# Improving a Nanobody Against a DUF2922 Domain Protein, Swap by Swap

## The target and its site

The target is a DUF2922 domain-containing protein from *Loigolactobacillus*; the sequence shown may be one domain of it. DUF stands for "domain of unknown function". The binder is a nanobody, a single antibody domain that reaches its target through three loops, CDR1, CDR2 and CDR3. Every structure and every binding outcome below is a computer prediction, and none has been measured.

Target sequence: MVKTLTLRLHSGEQLILEQVHNVQVITDDAVINTTARNFFNIGAAEQYIITSSCGHTKLHRNDIASVVVN

Starting binder sequence: QVQLQESGGGLVQAGGSLRLSCAASGRTSSIKTVGWFRQAPGKEREFVAAINWNGGTTYDADSVKGRFAISRDNAKNTVYLQMNSLKPEDTAVYYCAASRYYTTGRYEDDYDYWGQGTQVTVSS

Here is the predicted structure of the unmutated complex.
């Protein structure tokens, strides 16, 4: 099941990523594949690679202010 | 597999303008973000501006906001940096960089390919 992610950045920018199939969570010592619903709960995350209908989006955890999953 | 070639650098008086070009070749379908960085003598390389390949979303550093504009020509795999109201502190080597990811563009470690750089010198 695929989801839409709405990401609000600290810059004020909003990103909408449709048909999210996978989120790769990059931590200091691991790479974890997870879902749109669970990725933002992984506490040691530094970066994410989000696979969606538009392709692969790379984001730094510290840039993200909030996430809404539909 | 992607090569980037900058052009358009040179010497210009303060208050003047230059337009830099970044021509991409090779497997250009993999490019999702193009950015410009600059490095002045004795300073760390810093972000200038970036553009995403699909929606044309742009990002720019506060130090250049309102003076520089990044744009692209989709048909020619070329990205431009229009630099207006140039100041001596804009003097630097300007680098074009490309990422296979859509990004906010500001982090060097998001970029997979780098050009050789072009010198911009702004005289007072």
């Amino acid at each position: 099941m695929v989801k839409t992610l709405t990401l609000r950045l600290h810059s004020g920018e909003q990103l909408i990523l449709e048909q999210v199939h996978n989120v790769q969570v990059i931590t200091d010592d691991a790479v974890i594949n997870t879902t749109a619903r669970n990725f933002f709960n992984i506490g040691a995350a530094e970066q994410y690679i989000i696979t969606s209908s538009c392709g692969h989006t790379k984001l730094h955890r510290n840039d993200i202010a909030s996430v809404v999953v539909n | 597999q992607v090569q980037l070639q900058e052009s358009g650098g040179g010497l210009v008086q303060a208050g003047g303008s230059l337009r830099l070009s970044c021509a991409a070749s090779g497997r250009t379908s993999s490019i999702k973000t193009v950015g410009w960085f600059r490095q002045a003598p004795g300073k760390e390389r810093e972000f200038v501006a970036a553009i995403n390949w699909n929606g044309g979303t742009t990002y720019d550093a506060d130090s250049v906001k309102g003076r520089f504009a990044i744009s692209r020509d989709n048909a020619k795999n070329t990205v431009y940096l229009q630099m207006n109201s140039l100041k001596p502190e804009d003097t630097a080597v300007y680098y074009c960089a490309a990422s296979r990811y859509y990004t906010t563009g500001r982090y060097e470690d998001d970029y997979d390919y780098w050009g050789q750089g072009t010198q911009v010198t702004v005289s007072s």

Residues are numbered sequentially along each chain, not by an antibody scheme.

The site on the target mixes greasy and charged side chains. Strands supply L9, E13, L15, Q47, I49, H56, T57, K58, L59 and H60, a loop adds C54 and G55, and a helix contributes D63. E13 and D63 are acidic, while K58 is basic.

In the starting model, most of the binder's contacts come from CDR3. Binder Y101 lies against target I49, H56 and K58. Y102 covers C54 and T57, and its backbone hydrogen-bonds with the backbone of H56 and K58. Y107 sits on H60 and D63 and hydrogen-bonds to D63. D110 forms a salt bridge with K58 and a hydrogen bond to H60. From CDR2, Y59 rests against E13.

Each variant below is built on the best design so far. Try to guess each outcome from the swap before reading on.

## CDR3 over H60 and D63

The first variant carries Y107S, in CDR3. It is predicted to bind far more weakly than the starting design, which remains the best design so far. Y107 covers target H60 and D63 and hydrogen-bonds to D63. With serine, the model finds no trustworthy placement against the target, so the new residue's contacts cannot be read. A likely reason is size: serine is polar but lacks the broad aromatic ring that tyrosine lays over this patch.

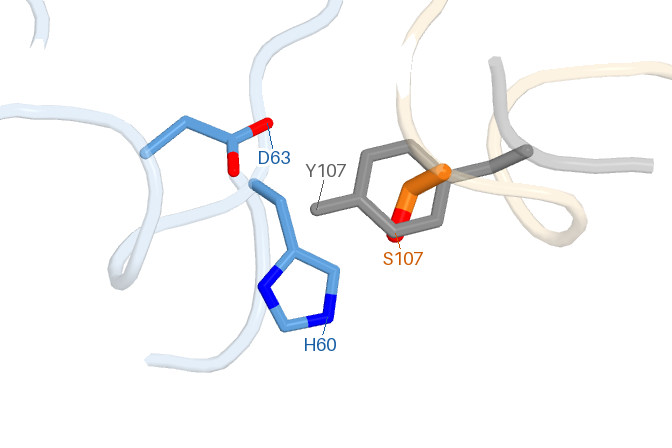
Binder Y107S beside target H60 and D63, with the old side chain in gray, the new one in orange and the target in blue. Each close-up shows one of several predicted models, with close polar atoms joined by dashes; only those that persist from model to model count as bonds in the text.

The next variant joins N54H in CDR2 + D110E in CDR3. Its predicted affinity is lower, and the starting design is kept. N54 had only a slight contact with target C54, and H54 has no lasting one. E110 still lies against H60 but loses the salt bridge with K58 and ends up near D63, another acid. Elsewhere, T103 and T104 gain hydrogen bonds, to the K58 backbone and to D63, while Y102 loses its contact with C54. Repulsion between like charges may contribute, though the two swaps are not separated.

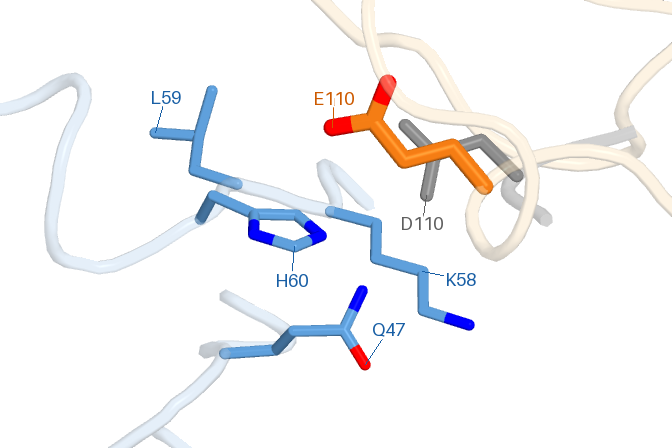
Binder D110E beside target Q47, K58, L59 and H60.

Now four swaps arrive together: T57D in CDR2, with Y101L + T104Y + Y107Q in CDR3. The modelled interface deteriorates severely, and the starting design stays in place. Binder T57 had no lasting contact and T104 only grazed L9, L59 and D63, but Y101 and Y107 were both major contacts. None of the new residues can be placed reliably. Losing two aromatic rings at once is a plausible cause, yet the variant cannot say which swap matters most.

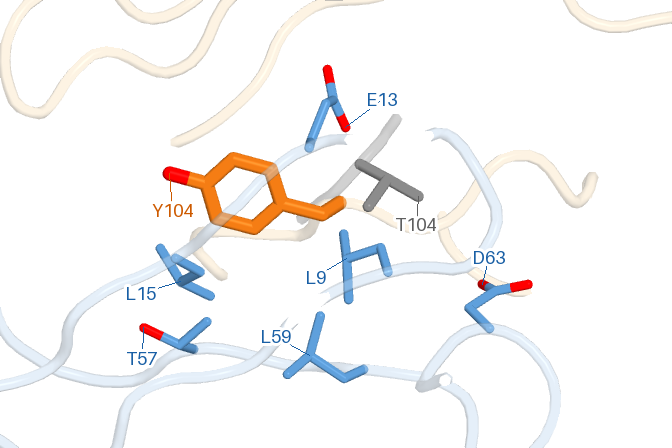
Binder T104Y beside target L9, E13, L15, T57, L59 and D63.

Y107T puts threonine, slightly larger than serine, at position 107. This variant, too, is predicted to bind far more weakly, so the starting design is retained. The tyrosine's contacts with target H60 and D63 are again replaced by a residue with no dependable position. Like serine, threonine can hydrogen-bond but offers no aromatic surface, which probably matters here.

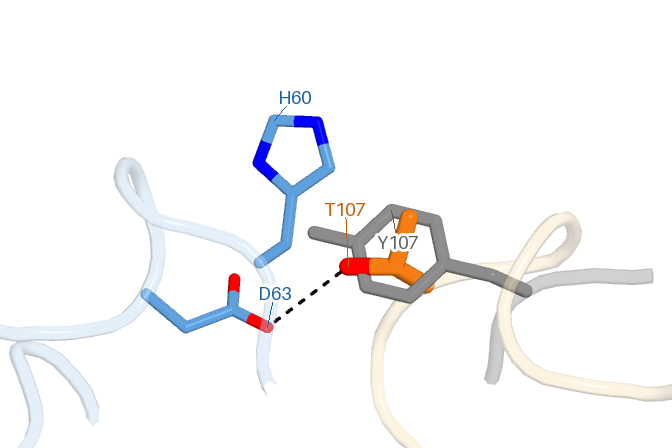
Binder Y107T beside target H60 and D63.

## CDR3 around K58

T103L replaces a small polar residue in CDR3 with a greasy one. The variant is predicted to bind more tightly and becomes the best design so far, so L103 is carried forward. The side chain's own contact hardly changes: threonine and leucine each touch target K58 only lightly. Elsewhere, D110 now also rests against H60. These contacts do not really explain the gain.

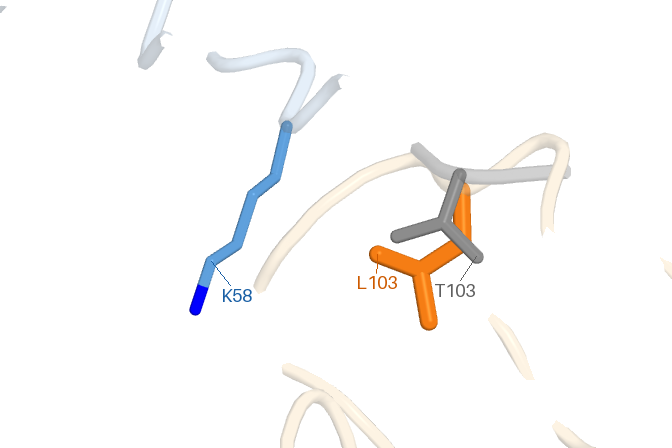
Binder T103L beside target K58.

On this new background, a variant combines N54D + Y59W in CDR2 with Y101S + Y102P in CDR3. Predicted affinity is much lower, and the T103L design is kept. Y59 had been contacting E13 and hydrogen-bonding to it, Y101 lay on I49, H56 and K58, and Y102 covered C54 and T57 while its backbone bonded with H56 and K58. No replacement has a reliable placement. Proline has no backbone N–H to offer as a hydrogen-bond donor, which may hurt at 102, but three other swaps share the blame.

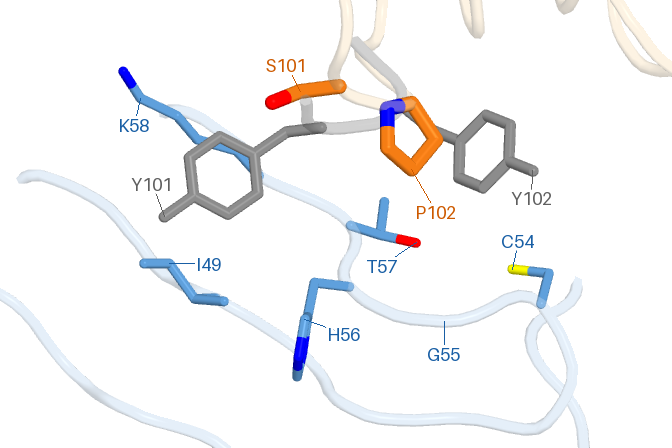
Binder Y101S and Y102P beside target I49, C54, G55, H56, T57 and K58.

Y101D tests position 101 alone. One might expect an acid near target K58 to help, but the modelled interface deteriorates sharply, and the T103L design stands. Tyrosine at 101 touches I49 and H56 as well as K58, and the aspartate has no trustworthy pose. The inference is that a small charged side chain cannot replace the tyrosine's large, partly greasy surface beside I49.

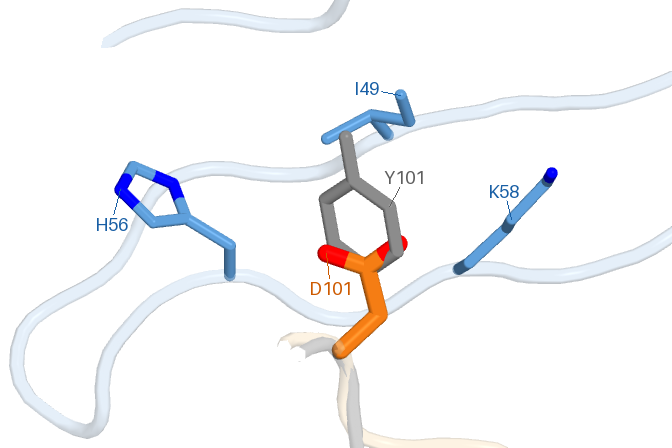
Binder Y101D, laid onto the earlier design's pose, beside target I49, H56 and K58.

## The acidic corner and the CDR2 side

The following variant spans three loops: K32Y in CDR1, T57S in CDR2, and Y107R + E108L in CDR3. It is predicted to bind more weakly, so the T103L design remains the reference. R107 stays on target H60 and forms a salt bridge with D63, as its opposite charge allows. Positions 32 and 108 have no lasting contact before or after, and S57 loses a slight touch on E13. Perhaps the salt bridge does not make up for the lost tyrosine ring, but the other swaps could also contribute.

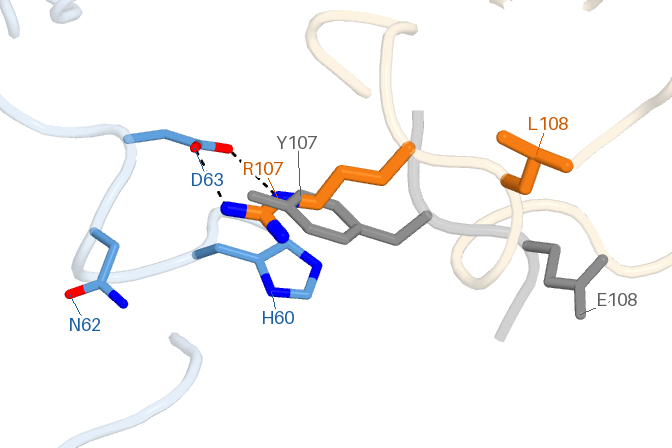
Binder Y107R and E108L beside target H60, N62 and D63.

Another group of four follows: Y59D in CDR2, with G105S + Y107D + D110E in CDR3. Predicted affinity falls far below that of the T103L design, which is kept. Before the swaps, Y59 contacts target E13, G105 grazes D63, Y107 covers H60 and D63, and D110 pairs with K58 and H60. Afterward, none of the four has a dependable position. Two of the new acids replace residues that contacted target acids, so charge repulsion is a reasonable suspect.

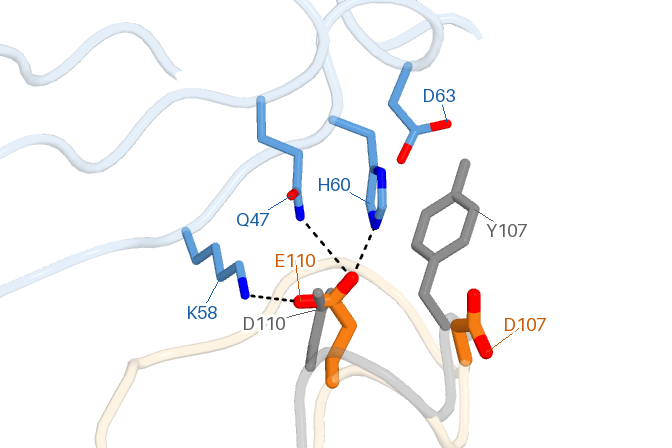
Binder Y107D and D110E beside target Q47, K58, H60 and D63.

Y59H in CDR2 now joins Y101R + Y107D + D110Q in CDR3. The modelled interface again becomes far worse, and nothing is carried forward. The swaps replace three tyrosines that touch the target, along with the aspartate that forms the salt bridge with K58. The new side chains cannot be placed with confidence. Glutamine is uncharged and cannot restore that salt bridge, while R101 would bring positive charge toward K58; either could contribute.

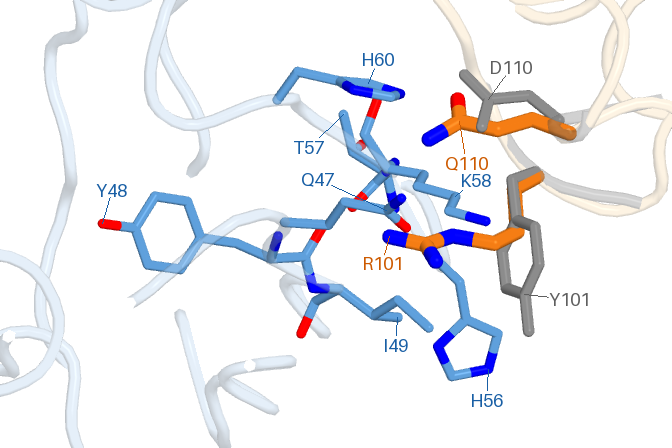
Binder Y101R and D110Q, laid onto the earlier design's pose, beside target Q47, Y48, I49, H56, T57, K58 and H60.

Y102G + Y107S strips two CDR3 tyrosines down to very small residues. This variant is predicted to bind far more weakly, leaving the T103L design as the best so far. Y102 had covered target C54 and T57, and Y107 had covered H60 and D63; neither replacement has a reliable pose. Lost side-chain surface is the simplest explanation. Y107S also failed to hold up alone in the starting design, so the added effect of Y102G is unknown.

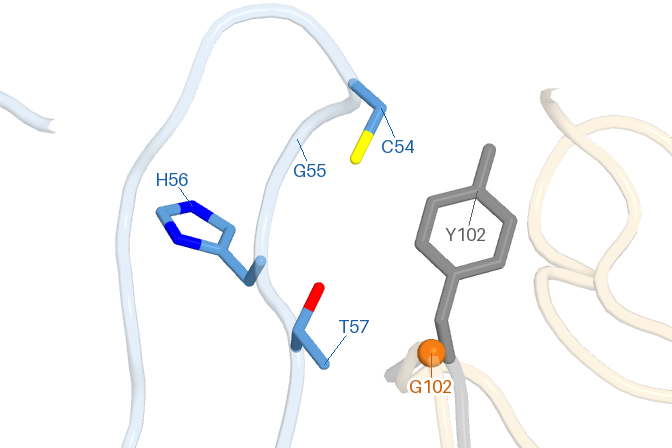
Binder Y102G beside target C54, G55, H56 and T57.

## From E13 and L15 across to C54 and T57

The next variant brings T57S in CDR2 together with Y102I + T104R + D109S in CDR3. It is predicted to bind more tightly, and all four swaps enter the best design so far. I102 keeps the tyrosine's contacts with target C54 and T57 and the backbone hydrogen bonds with H56 and K58. T104 had rested on L9, L15 and L59; R104 lies on E13 and L15 and forms a salt bridge with E13. S109 grazes H60. There are losses too: S57 drops a slight touch on E13, and Y59 no longer contacts that residue. The new pairing of opposite charges may help, but the four swaps are not isolated.

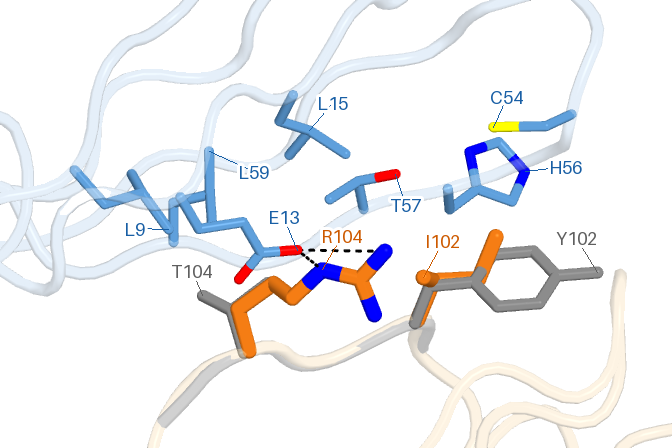
Binder Y102I and T104R beside target L9, E13, L15, C54, H56, T57 and L59.

On that background, I102T + R104K + S109Y + D110E changes four CDR3 positions. Predicted affinity is far lower, so the parent is kept. The swaps touch I102's place over target C54 and T57, R104's salt bridge with E13, S109's light contact with H60, and D110's links to K58 and H60. No new residue is placed reliably. Lysine and glutamate preserve the charges at 104 and 110, so charge alone does not explain the result; threonine's smaller greasy surface at 102 is one possible factor.

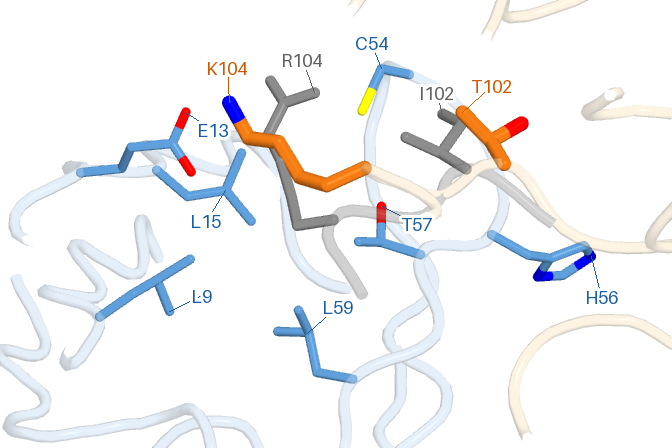
Binder I102T and R104K beside target L9, E13, L15, C54, H56, T57 and L59.

Y101W + I102L + Y107N + D110S also changes four CDR3 positions. The modelled interface deteriorates greatly, and the best design so far is unchanged. Tryptophan keeps an aromatic ring at 101, but asparagine removes one at 107, and serine removes the charge that pairs with target K58. All four new residues lack a trustworthy placement. Those last two losses may outweigh what is conserved, though the individual effects remain unknown.

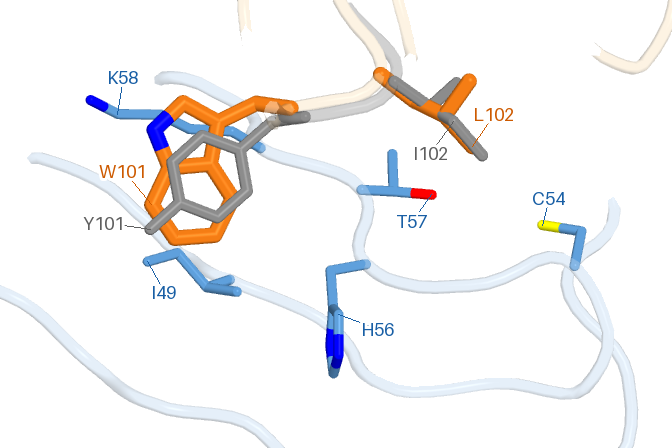
Binder Y101W and I102L, laid onto the earlier design's pose, beside target I49, C54, H56, T57 and K58.

I102L isolates one of those swaps. Its predicted affinity is essentially unchanged, and I102 stays in the best design so far. Leucine keeps the contacts with target C54 and T57 and the backbone hydrogen bonds with H56 and K58. The two side chains are similar in size and greasiness, which probably explains the match.

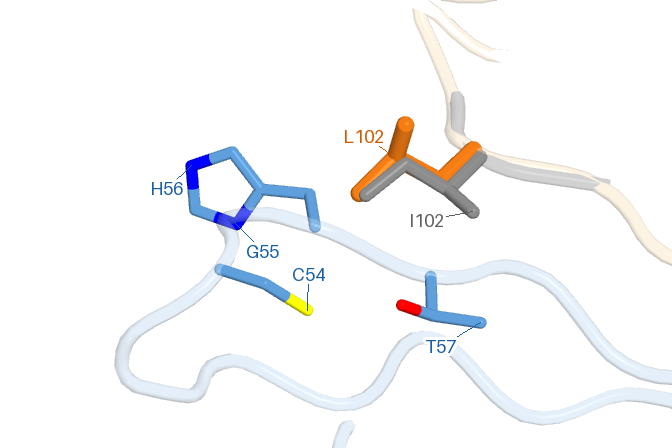
Binder I102L beside target C54, G55, H56 and T57.

Y101I + I102Q + R104Q + D110T alters four CDR3 contacts together. This variant is predicted to bind far more weakly, so it is set aside. It removes the ring over target I49, H56 and K58, puts a polar side chain over C54 and T57, and takes away the charges that pair with E13 and K58. None of the replacements has a dependable pose. The loss of both salt bridges is a likely contributor, but not a proven one.

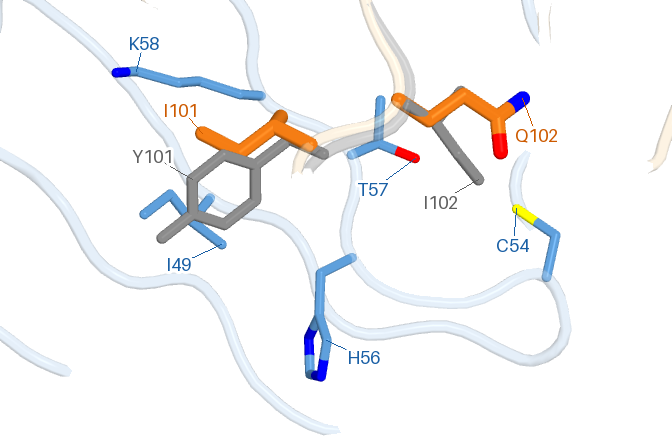
Binder Y101I and I102Q, laid onto the earlier design's pose, beside target I49, C54, H56, T57 and K58.

## CDR1 and CDR2 at the edge

K32A in CDR1 is paired with Y59W in CDR2. The variant is predicted to bind more tightly, and both swaps are carried forward. Neither position has a lasting target contact before or after the change. The contacts therefore do not explain the gain, and the pair cannot show which swap matters.

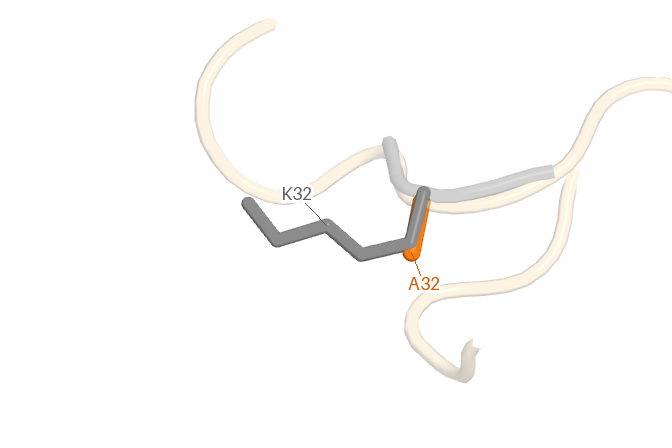
Binder K32A, with no target residue close enough to be drawn.

That variant is the overall best. It differs from the starting design by K32A, T57S, Y59W, Y102I, T103L, T104R and D109S, and its predicted affinity is far higher than the start's.

Best binder sequence: QVQLQESGGGLVQAGGSLRLSCAASGRTSSIATVGWFRQAPGKEREFVAAINWNGGSTWDADSVKGRFAISRDNAKNTVYLQMNSLKPEDTAVYYCAASRYILRGRYESDYDYWGQGTQVTVSS

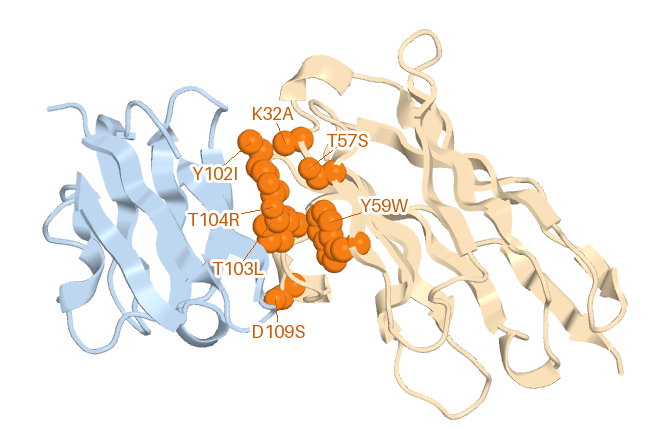
The whole final complex, with the target in pale blue, the binder in pale orange and the side chains that differ from the start as orange spheres.

## What this target wants from a binder

The predictions favor a CDR3 that matches the target's mixed surface, with five positions carrying the interface.

At 101, they favor tyrosine against target I49, H56 and K58. Aspartate alone is predicted to be very damaging. Leucine, serine, arginine, tryptophan and isoleucine appear only in groups that do badly, so their separate effects are uncertain.

At 102, a medium-sized greasy residue suits C54, G55 and T57. Isoleucine and leucine are predicted to be nearly equivalent, while the backbone maintains hydrogen bonds with H56 and K58. Proline, glycine, threonine and glutamine all occur in much weaker predicted variants, but never alone.

At 104, arginine can pair with acidic E13 while lying along L9, L15 and L59. It arrived with other swaps, so its own share of the gain is unproven.

At 107, keep tyrosine over H60 and D63. Serine and threonine each fail alone in the predictions. Arginine can pair with D63, yet its group is still predicted to bind more weakly. Adding an acid beside D63 looks unwise.

At 110, aspartate pairs with K58 and hydrogen-bonds to H60. Every variant that changes it is predicted to be weaker, even with glutamate, but always alongside other swaps. Keeping it is the cautious choice.

Away from these contacts, leucine at 103 is predicted to help on its own, for reasons the contacts do not reveal. Alanine at 32 with tryptophan at 59 also helps as a pair. Edge positions are therefore worth exploring, while several simultaneous changes to the main CDR3 contacts are best avoided.